# Editing a minibinder against an ANTAR domain-containing protein

The target is an ANTAR domain-containing protein from Hyphomicrobiales.

Target sequence: MPRKNNGADSTLRTREWRKRLRAVKRPETDAVDTALAVAVALYAHTAEVKQSERDRTRVTALEKMAVRYLVSRGSSVVEAERMVRRRVRRTDVESLIPLVNGSGSTSSR

Starting binder: SPRAAWERLIRELEREERDPSPEVRRLARRFRGVAEALARVAPSPGEARLVAGLLRLIFRMLVRALE

The two are predicted to dock like this:
């Protein structure tokens, strides 16, 4: 028996999120990896805006571990640092804010 | 220890792999794969705590976006 769990929350925004998550089933696990990278970039941006030393340090630790991981897979250090920085320190991050609004960065609290 | 931080993260993700939502289960599996990959770089205890905490925050944020 399928769930009867629909109705009031089937908005257009819910459809957009489900569309993105269905892409995860395809050979493009890219959608999940992209969502993770976007969320990290937004946390890095938020850490700067709020001047949160703790959050900045968390992001930096993640960056360093990601670089070491890529190096362990055969990337040069310079390329690994460049690739990680491009994903985490994106200049277009403000256009991504709606994707993370539900994590408590929403000011409606 | 760094193992303790990653073990707590992995235990939380394993619970989420039993979530009724197939989308949450897929996210939890992917996050566990990421945590396992990053554990291989032998993080310091401080790095492990910081990054495990960040990954939990990001995971919860993405799950809330599915609601």
């Amino acid at each position: 028996m399928p769930r009867k769990n629909n109705g009031a929350d089937s908005t257009l925004r819910t459809r957009e999120w489900r569309k993105r998550l269905r892409a995860v089933k395809r050979p493009e696990t890219d959608a999940v990896d992209t969502a993770l990278a976007v969320a990290v970039a937004l946390y890095a941006h938020t850490a700067e805006v709020k001047q949160s030393e703790r959050d900045r340090t968390r992001v930096t630790a993640l960056e360093k571990m990601a670089v070491r991981y890529l190096v362990s897979r055969g990337s040069s250090v310079v390329e690994a640092e460049r690739m990680v920085r491009r994903r985490v320190r994106r200049t277009d991050v403000e256009s991504l804010i709606p994707l993370v609004n539900g994590s408590g960065s929403t000011s409606s609290r | 220890s760094p193992r303790a931080a990653w073990e707590r993260l992995i235990r939380e993700l394993e619970r989420e792999e039993r979530d009724p939502s197939p989308e949450v289960r897929r996210l939890a599996r992917r996050f566990r794969g990421v945590a396992e990959a990053l554990a291989r770089v032998a993080p310091s205890p401080g790095e492990a705590r910081l990054v495990a905490g960040l990954l939990r925050l990001i995971f919860r944020m993405l799950v809330r976006a599915l609601e």

Every structure and outcome here comes from computed predictions, and none from measurement.

## E23L and V41E

Binder E23 has no steady partner, while V41 rests against target M65, R68 and Y69. Are E23L and V41E together beneficial, detrimental or neutral?

Strongly detrimental, the prediction says, and no reliable binding pose emerges. Putting a charge on a largely nonpolar patch may be costly, though neither edit is tested alone. The start remains the running best.

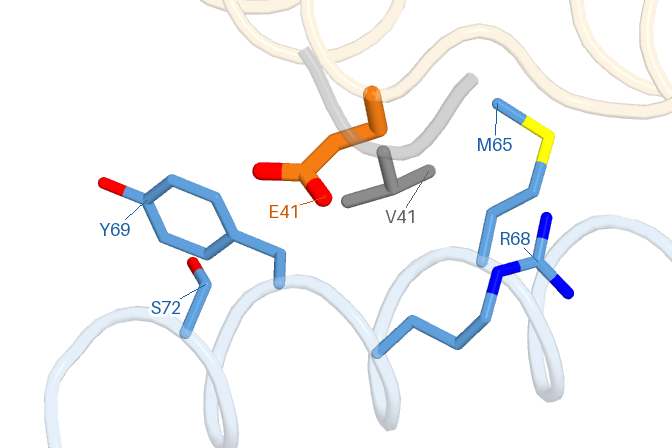
V41E overlaid on the earlier pose near target M65, R68 and Y69, with the old side chain gray, the new one orange and target residues blue. These views use one predicted model apiece and draw its polar contacts as dashes; the text follows the consensus of the predictions, so the two can differ.

## R26L and V34D

On the binder's second helix, R26 makes no lasting contact and V34 grazes target L36. If the running best acquires R26L and V34D, which way does predicted binding move?

Downward, most likely, so both edits are dropped. The binder's placement becomes uncertain, perhaps because aspartate is a poor neighbor for leucine.

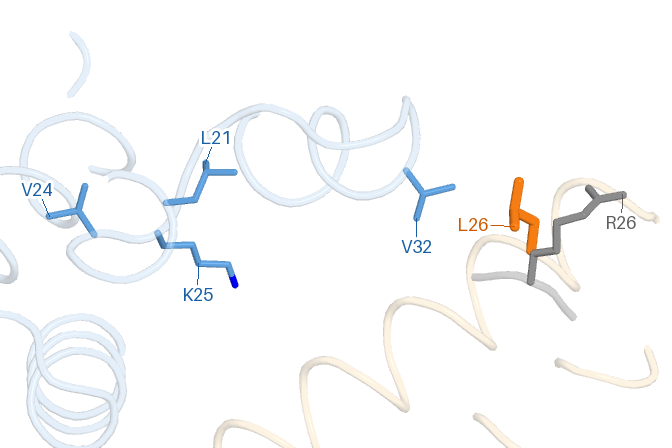
R26L beside target L21, V24, K25 and V32.

## V34I, V41D and M61L

Binder V34 brushes target L36, V41 meets target M65, R68 and Y69, and M61 lies against target A39 and V100. Do V34I, V41D and M61L improve, impair or maintain binding?

They are predicted to impair it badly, leaving no trustworthy pose. Two edits are conservative, so suspicion falls on the charge at 41. The start stays.

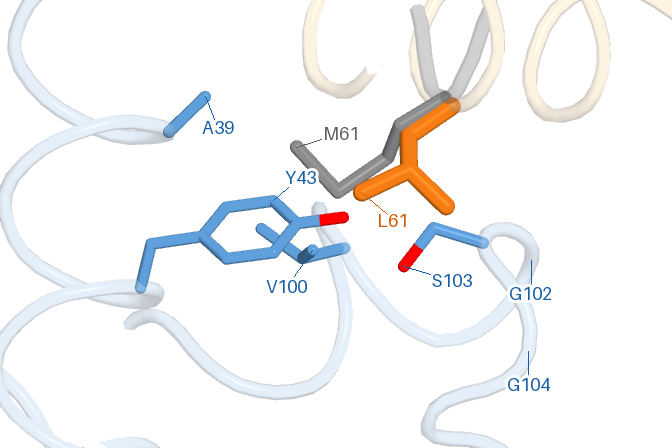
M61L overlaid on the earlier pose, near target A39, Y43 and V100.

## E47Q

E47, on the binder's third helix, forms a salt bridge with target R68. Would you call E47Q beneficial, detrimental or neutral?

Detrimental by a wide predicted margin, and it is discarded. The complex cannot be modelled with confidence. Glutamine keeps roughly the shape of glutamate without its charge, which suggests that the charge matters.

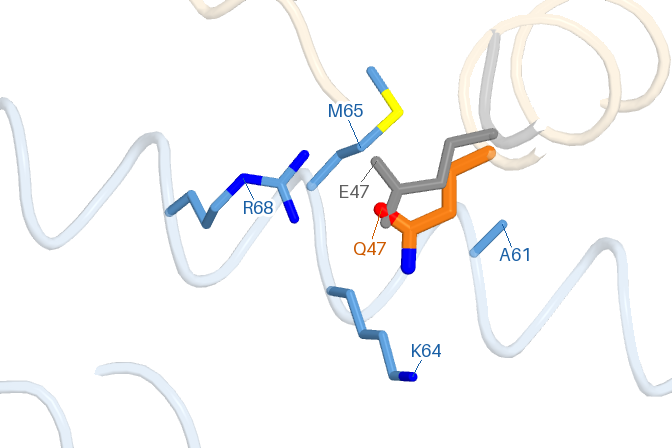
E47Q overlaid on the earlier pose, near target K64, M65 and R68.

## L38M and E47K

Binder L38 leans on target M65, and E47 pairs with target R68. Where would L38M and E47K send predicted binding?

Steeply downward, and neither is kept. No dependable pose remains. Lysine would face arginine with a like charge, a plausible cause, although L38M may contribute.

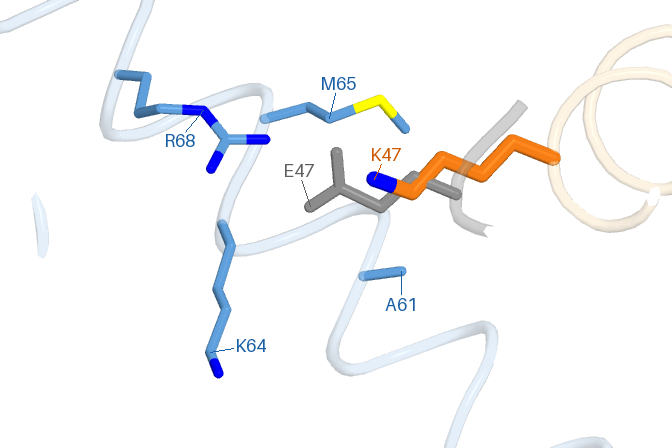
E47K with target A61, K64, M65 and R68.

## E47M

This design swaps the same binder glutamate, the partner of target R68, for methionine. Does E47M improve, impair or maintain binding?

It likely impairs it severely, by the prediction, so E47 stays. The pose is again unresolved. Even with target M65 nearby, a nonpolar side chain apparently cannot replace the salt bridge.

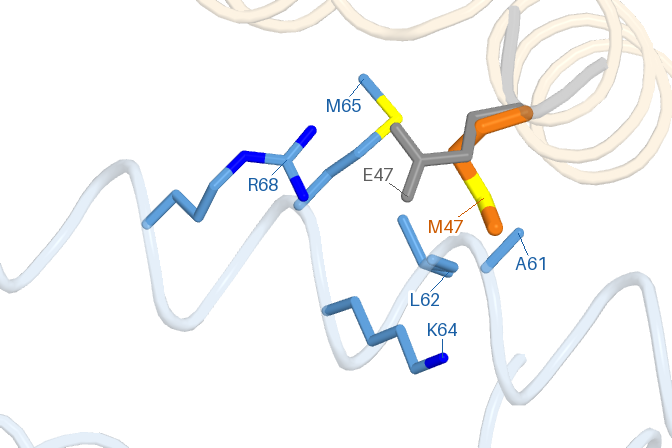
E47M overlaid on the earlier pose, near target A61, M65 and R68.

## I58M and M61V

Binder I58 nestles against target A39, V40 and Y43, and M61 touches target A39 and V100. Is the pairing of I58M and M61V beneficial, detrimental or neutral?

Detrimental in the prediction, and the start holds. The binder finds no convincing placement. Both edits preserve hydrophobic character, so side-chain shape is the likelier problem.

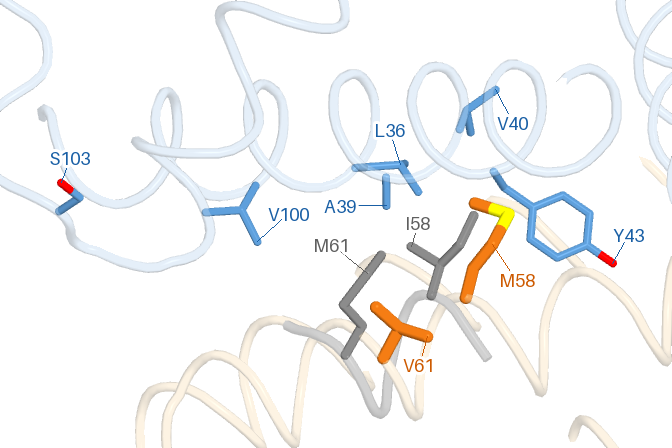
I58M and M61V among target A39, V40, Y43 and V100.

## M61F

Here only binder M61 changes, at its contact with target A39 and V100. If the running best takes on M61F, which way does predicted binding go?

Upward, and this design becomes the running best. F61 touches the same two residues while the pose shifts. A rigid aromatic ring may cover that nonpolar surface better than flexible methionine, or the gain may come from the shift.

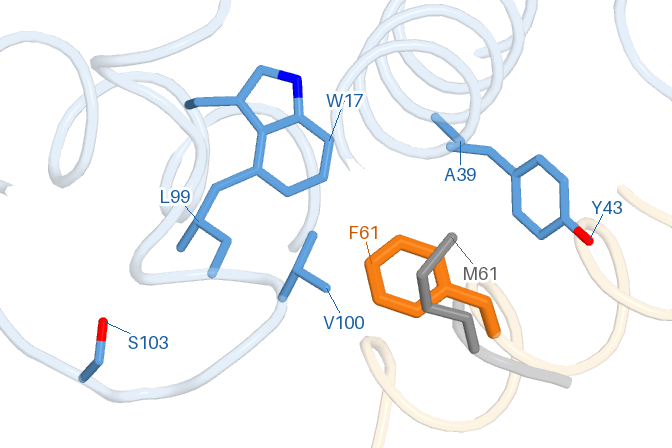
M61F with target W17, A39, Y43 and V100.

## L57D and E67Q

Binder L57 sits against target Y43, while the terminal E67 has no regular contact. Do L57D and E67Q improve, impair or maintain binding?

They are predicted to improve it greatly, and both carry forward. D57 forms salt bridges with target R54 and R58, whereas Q67 only skims target R18. Pairing an acid with two arginines probably explains the gain, though the edits are not separated.

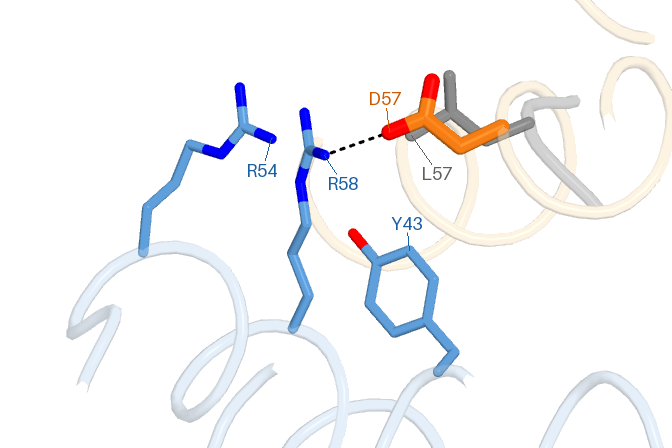
L57D beside target Y43, R54 and R58.

## A42L

A42, in the loop between the binder's second and third helices, makes glancing contact with target R68. Is A42L beneficial, detrimental or neutral?

Detrimental, as computed, so alanine stays. Leucine makes the same faint contact, which leaves the decline unexplained.

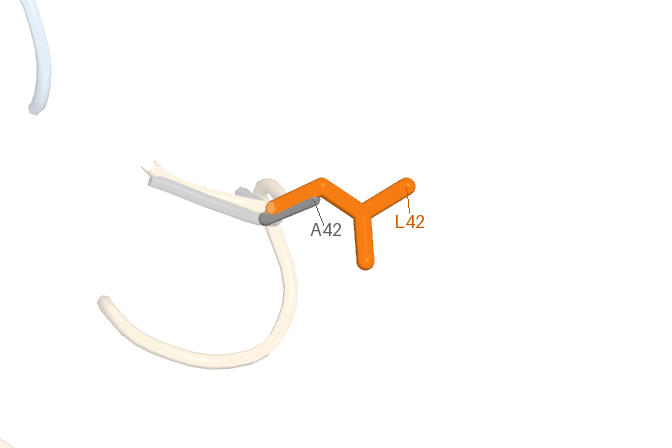
A42L, with no target residue near enough to draw.

## L50E

Binder L50 lies across target T57, R58 and A61. In which direction would L50E move predicted binding?

Sharply downward, and the running best keeps leucine. E50 still touches target R58 and gains a salt bridge to it, but loses T57 and A61. The new charge pair seemingly cannot repay the lost packing and the cost of stripping water from a carboxylate.

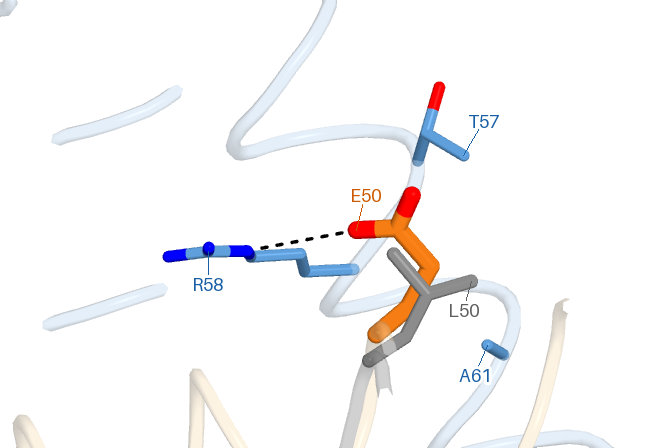
L50E with target T57, R58 and A61.

## I58A and A65Y

Binder I58 covers target A39, V40 and Y43, while A65 just reaches target W17, R18 and L21. Should I58A and A65Y improve, impair or maintain binding?

They are expected to impair it, and both are left behind. A58 only grazes target A39, and Y65 finds no steady partner. The pose shifts, with binder F61 meeting target L42 and binder E23 losing a contact it had gained with target K25. A gap left by isoleucine is a plausible cause.

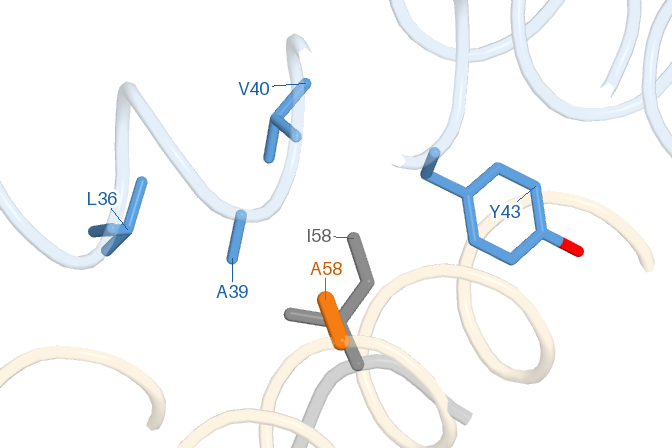
I58A beside target L36, A39, V40 and Y43.

## W6L, P43R and L54A

Binder W6 and P43 both touch target M65, and L54 contacts target Y43, R58, V59 and L62. Taken together, are W6L, P43R and L54A beneficial, detrimental or neutral?

Beneficial, by the prediction, and all three join the running best. L6 still meets target M65, R43 lies against target R68 despite their like charges, and A54 retains only target Y43.

Elsewhere, binder V41 gives up target M65 and gains a backbone hydrogen bond to target R68. Binder D57 adds a hydrogen bond to target Y43, though it also nears the like-charged target D55. Smaller side chains may let the binder settle into these bonds, but no single edit can take the credit.

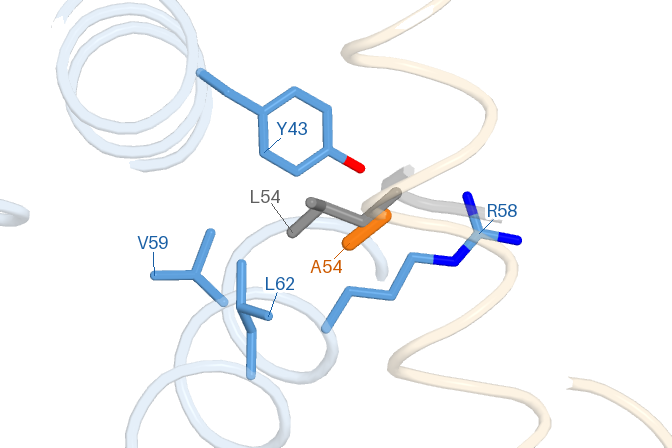
L54A among target Y43, R58, V59 and L62.

## E16Y, R30I and R43E

Binder E16 has no stable contact, R30 touches target V32 and forms a salt bridge with target D33, and R43 rests on target R68. With E16Y, R30I and R43E, where does predicted binding head?

Downward, so none is adopted. Y16 stays unengaged, E43 gains a salt bridge to target R68, and I30 keeps only target V32. Losing the bridge to D33 may outweigh the new one.

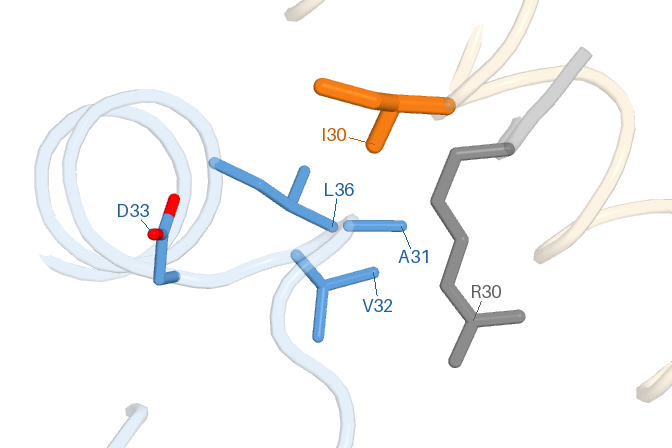
R30I with target A31, V32, D33 and L36.

## R26I and I58F

Binder R26 now hydrogen-bonds to the backbone of target V24, and I58 still covers target A39, V40 and Y43. Do R26I and I58F improve, impair or maintain binding?

The prediction is a large impairment, and the running best stands. I26 trades the hydrogen bond for contact with target P27. F58 keeps target V40 and Y43 but exchanges A39 for L62. The lost bond, an ill-fitting ring or both could be responsible.

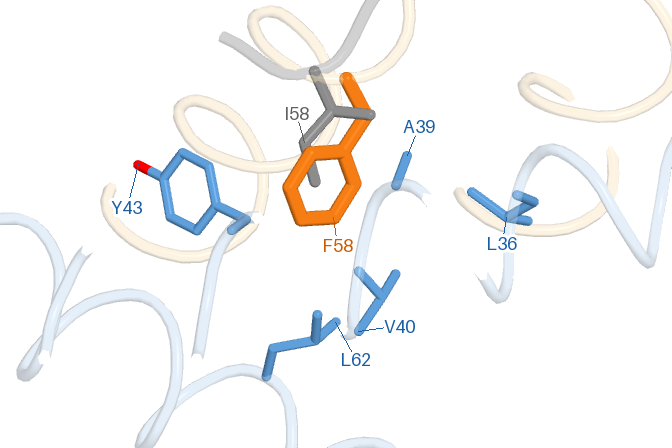
I58F among target A39, V40, Y43 and L62.

## L38R, E47Y and L50R

Binder L38 and E47 touch target M65, E47 also pairs with target R68, and L50 spans target T57, R58 and A61. Are L38R, E47Y and L50R beneficial, detrimental or neutral?

Heavily detrimental, as modelled, and all are dropped. There is no credible pose to inspect, but removing the acid and adding two arginines near an arginine-rich helix probably harms both charge pairing and packing.

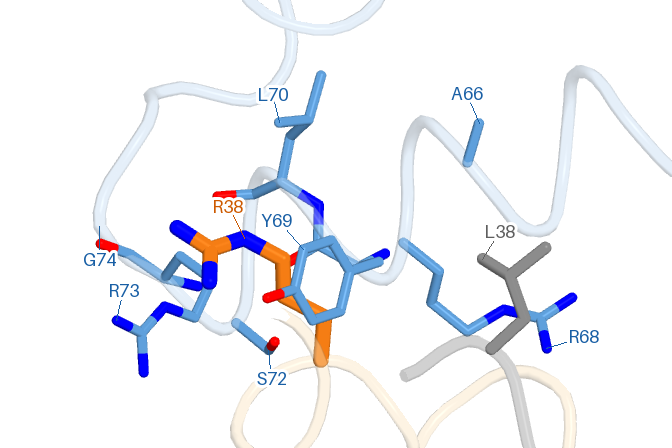
L38R overlaid on the earlier pose, near target R68, Y69, S72 and R73.

## V41E, D57E and L66I

Binder V41 contacts target R68 and Y69, D57 engages target Y43, R54 and R58, and L66 rests on target L21. Which way would V41E, D57E and L66I push predicted binding?

Downward, leaving the running best unchanged. E41 preserves valine's contacts and adds a hydrogen bond to target S72. E57 keeps both salt bridges and avoids target D55, but loses the hydrogen bond to target Y43, while I66 lets go of target L21. Those losses, or the cost of partly burying E41, may outweigh the gains.

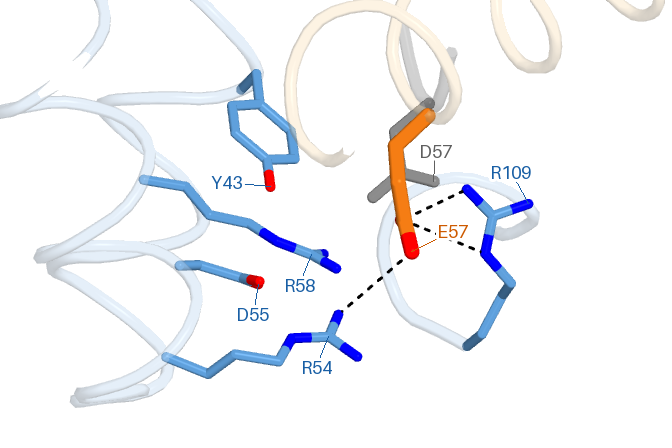
D57E with target Y43, R54, D55 and R58.

## What this target wants from a binder

The best design overall carries W6L, P43R, L54A, L57D, M61F and E67Q. It has a confidently modelled interface and is predicted to bind far better than the start.

Final binder: SPRAALERLIRELEREERDPSPEVRRLARRFRGVAEALARVARSPGEARLVAGALRDIFRFLVRALQ

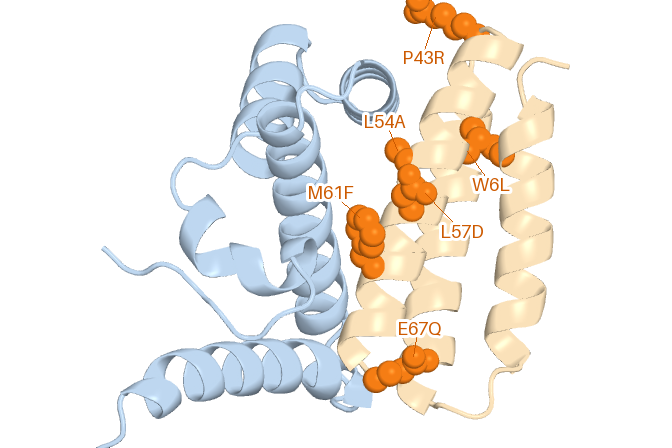
The final complex, with the target pale blue, the binder pale orange and side chains that differ from the start as orange spheres.

The predictions favor acids facing the target's arginines: glutamate at binder position 47 for target R68, and aspartate at 57 for target R54 and R58. Every design that replaces E47 fares far worse. Binder R30 and R26 also appear worth keeping, for target D33 and the V24 backbone, although neither is edited alone.

Between these polar contacts, the predictions favor nonpolar side chains of suitable shape. Binder L38, V41, L50 and V51 line the target helix from T57 to Y69, and I58 fits target A39, V40 and Y43. Phenylalanine beats methionine at binder position 61, though it has no steady contact in the final model. Alanine suffices at 54, at least alongside L6 and R43.

The things to avoid, on these predictions, are losing the acid at binder position 47, putting a charge at 50 and, with less certainty, charging 38 or 41 or reshaping 58. An added salt bridge is no guarantee of progress, so weigh it against the contacts the old side chain provides.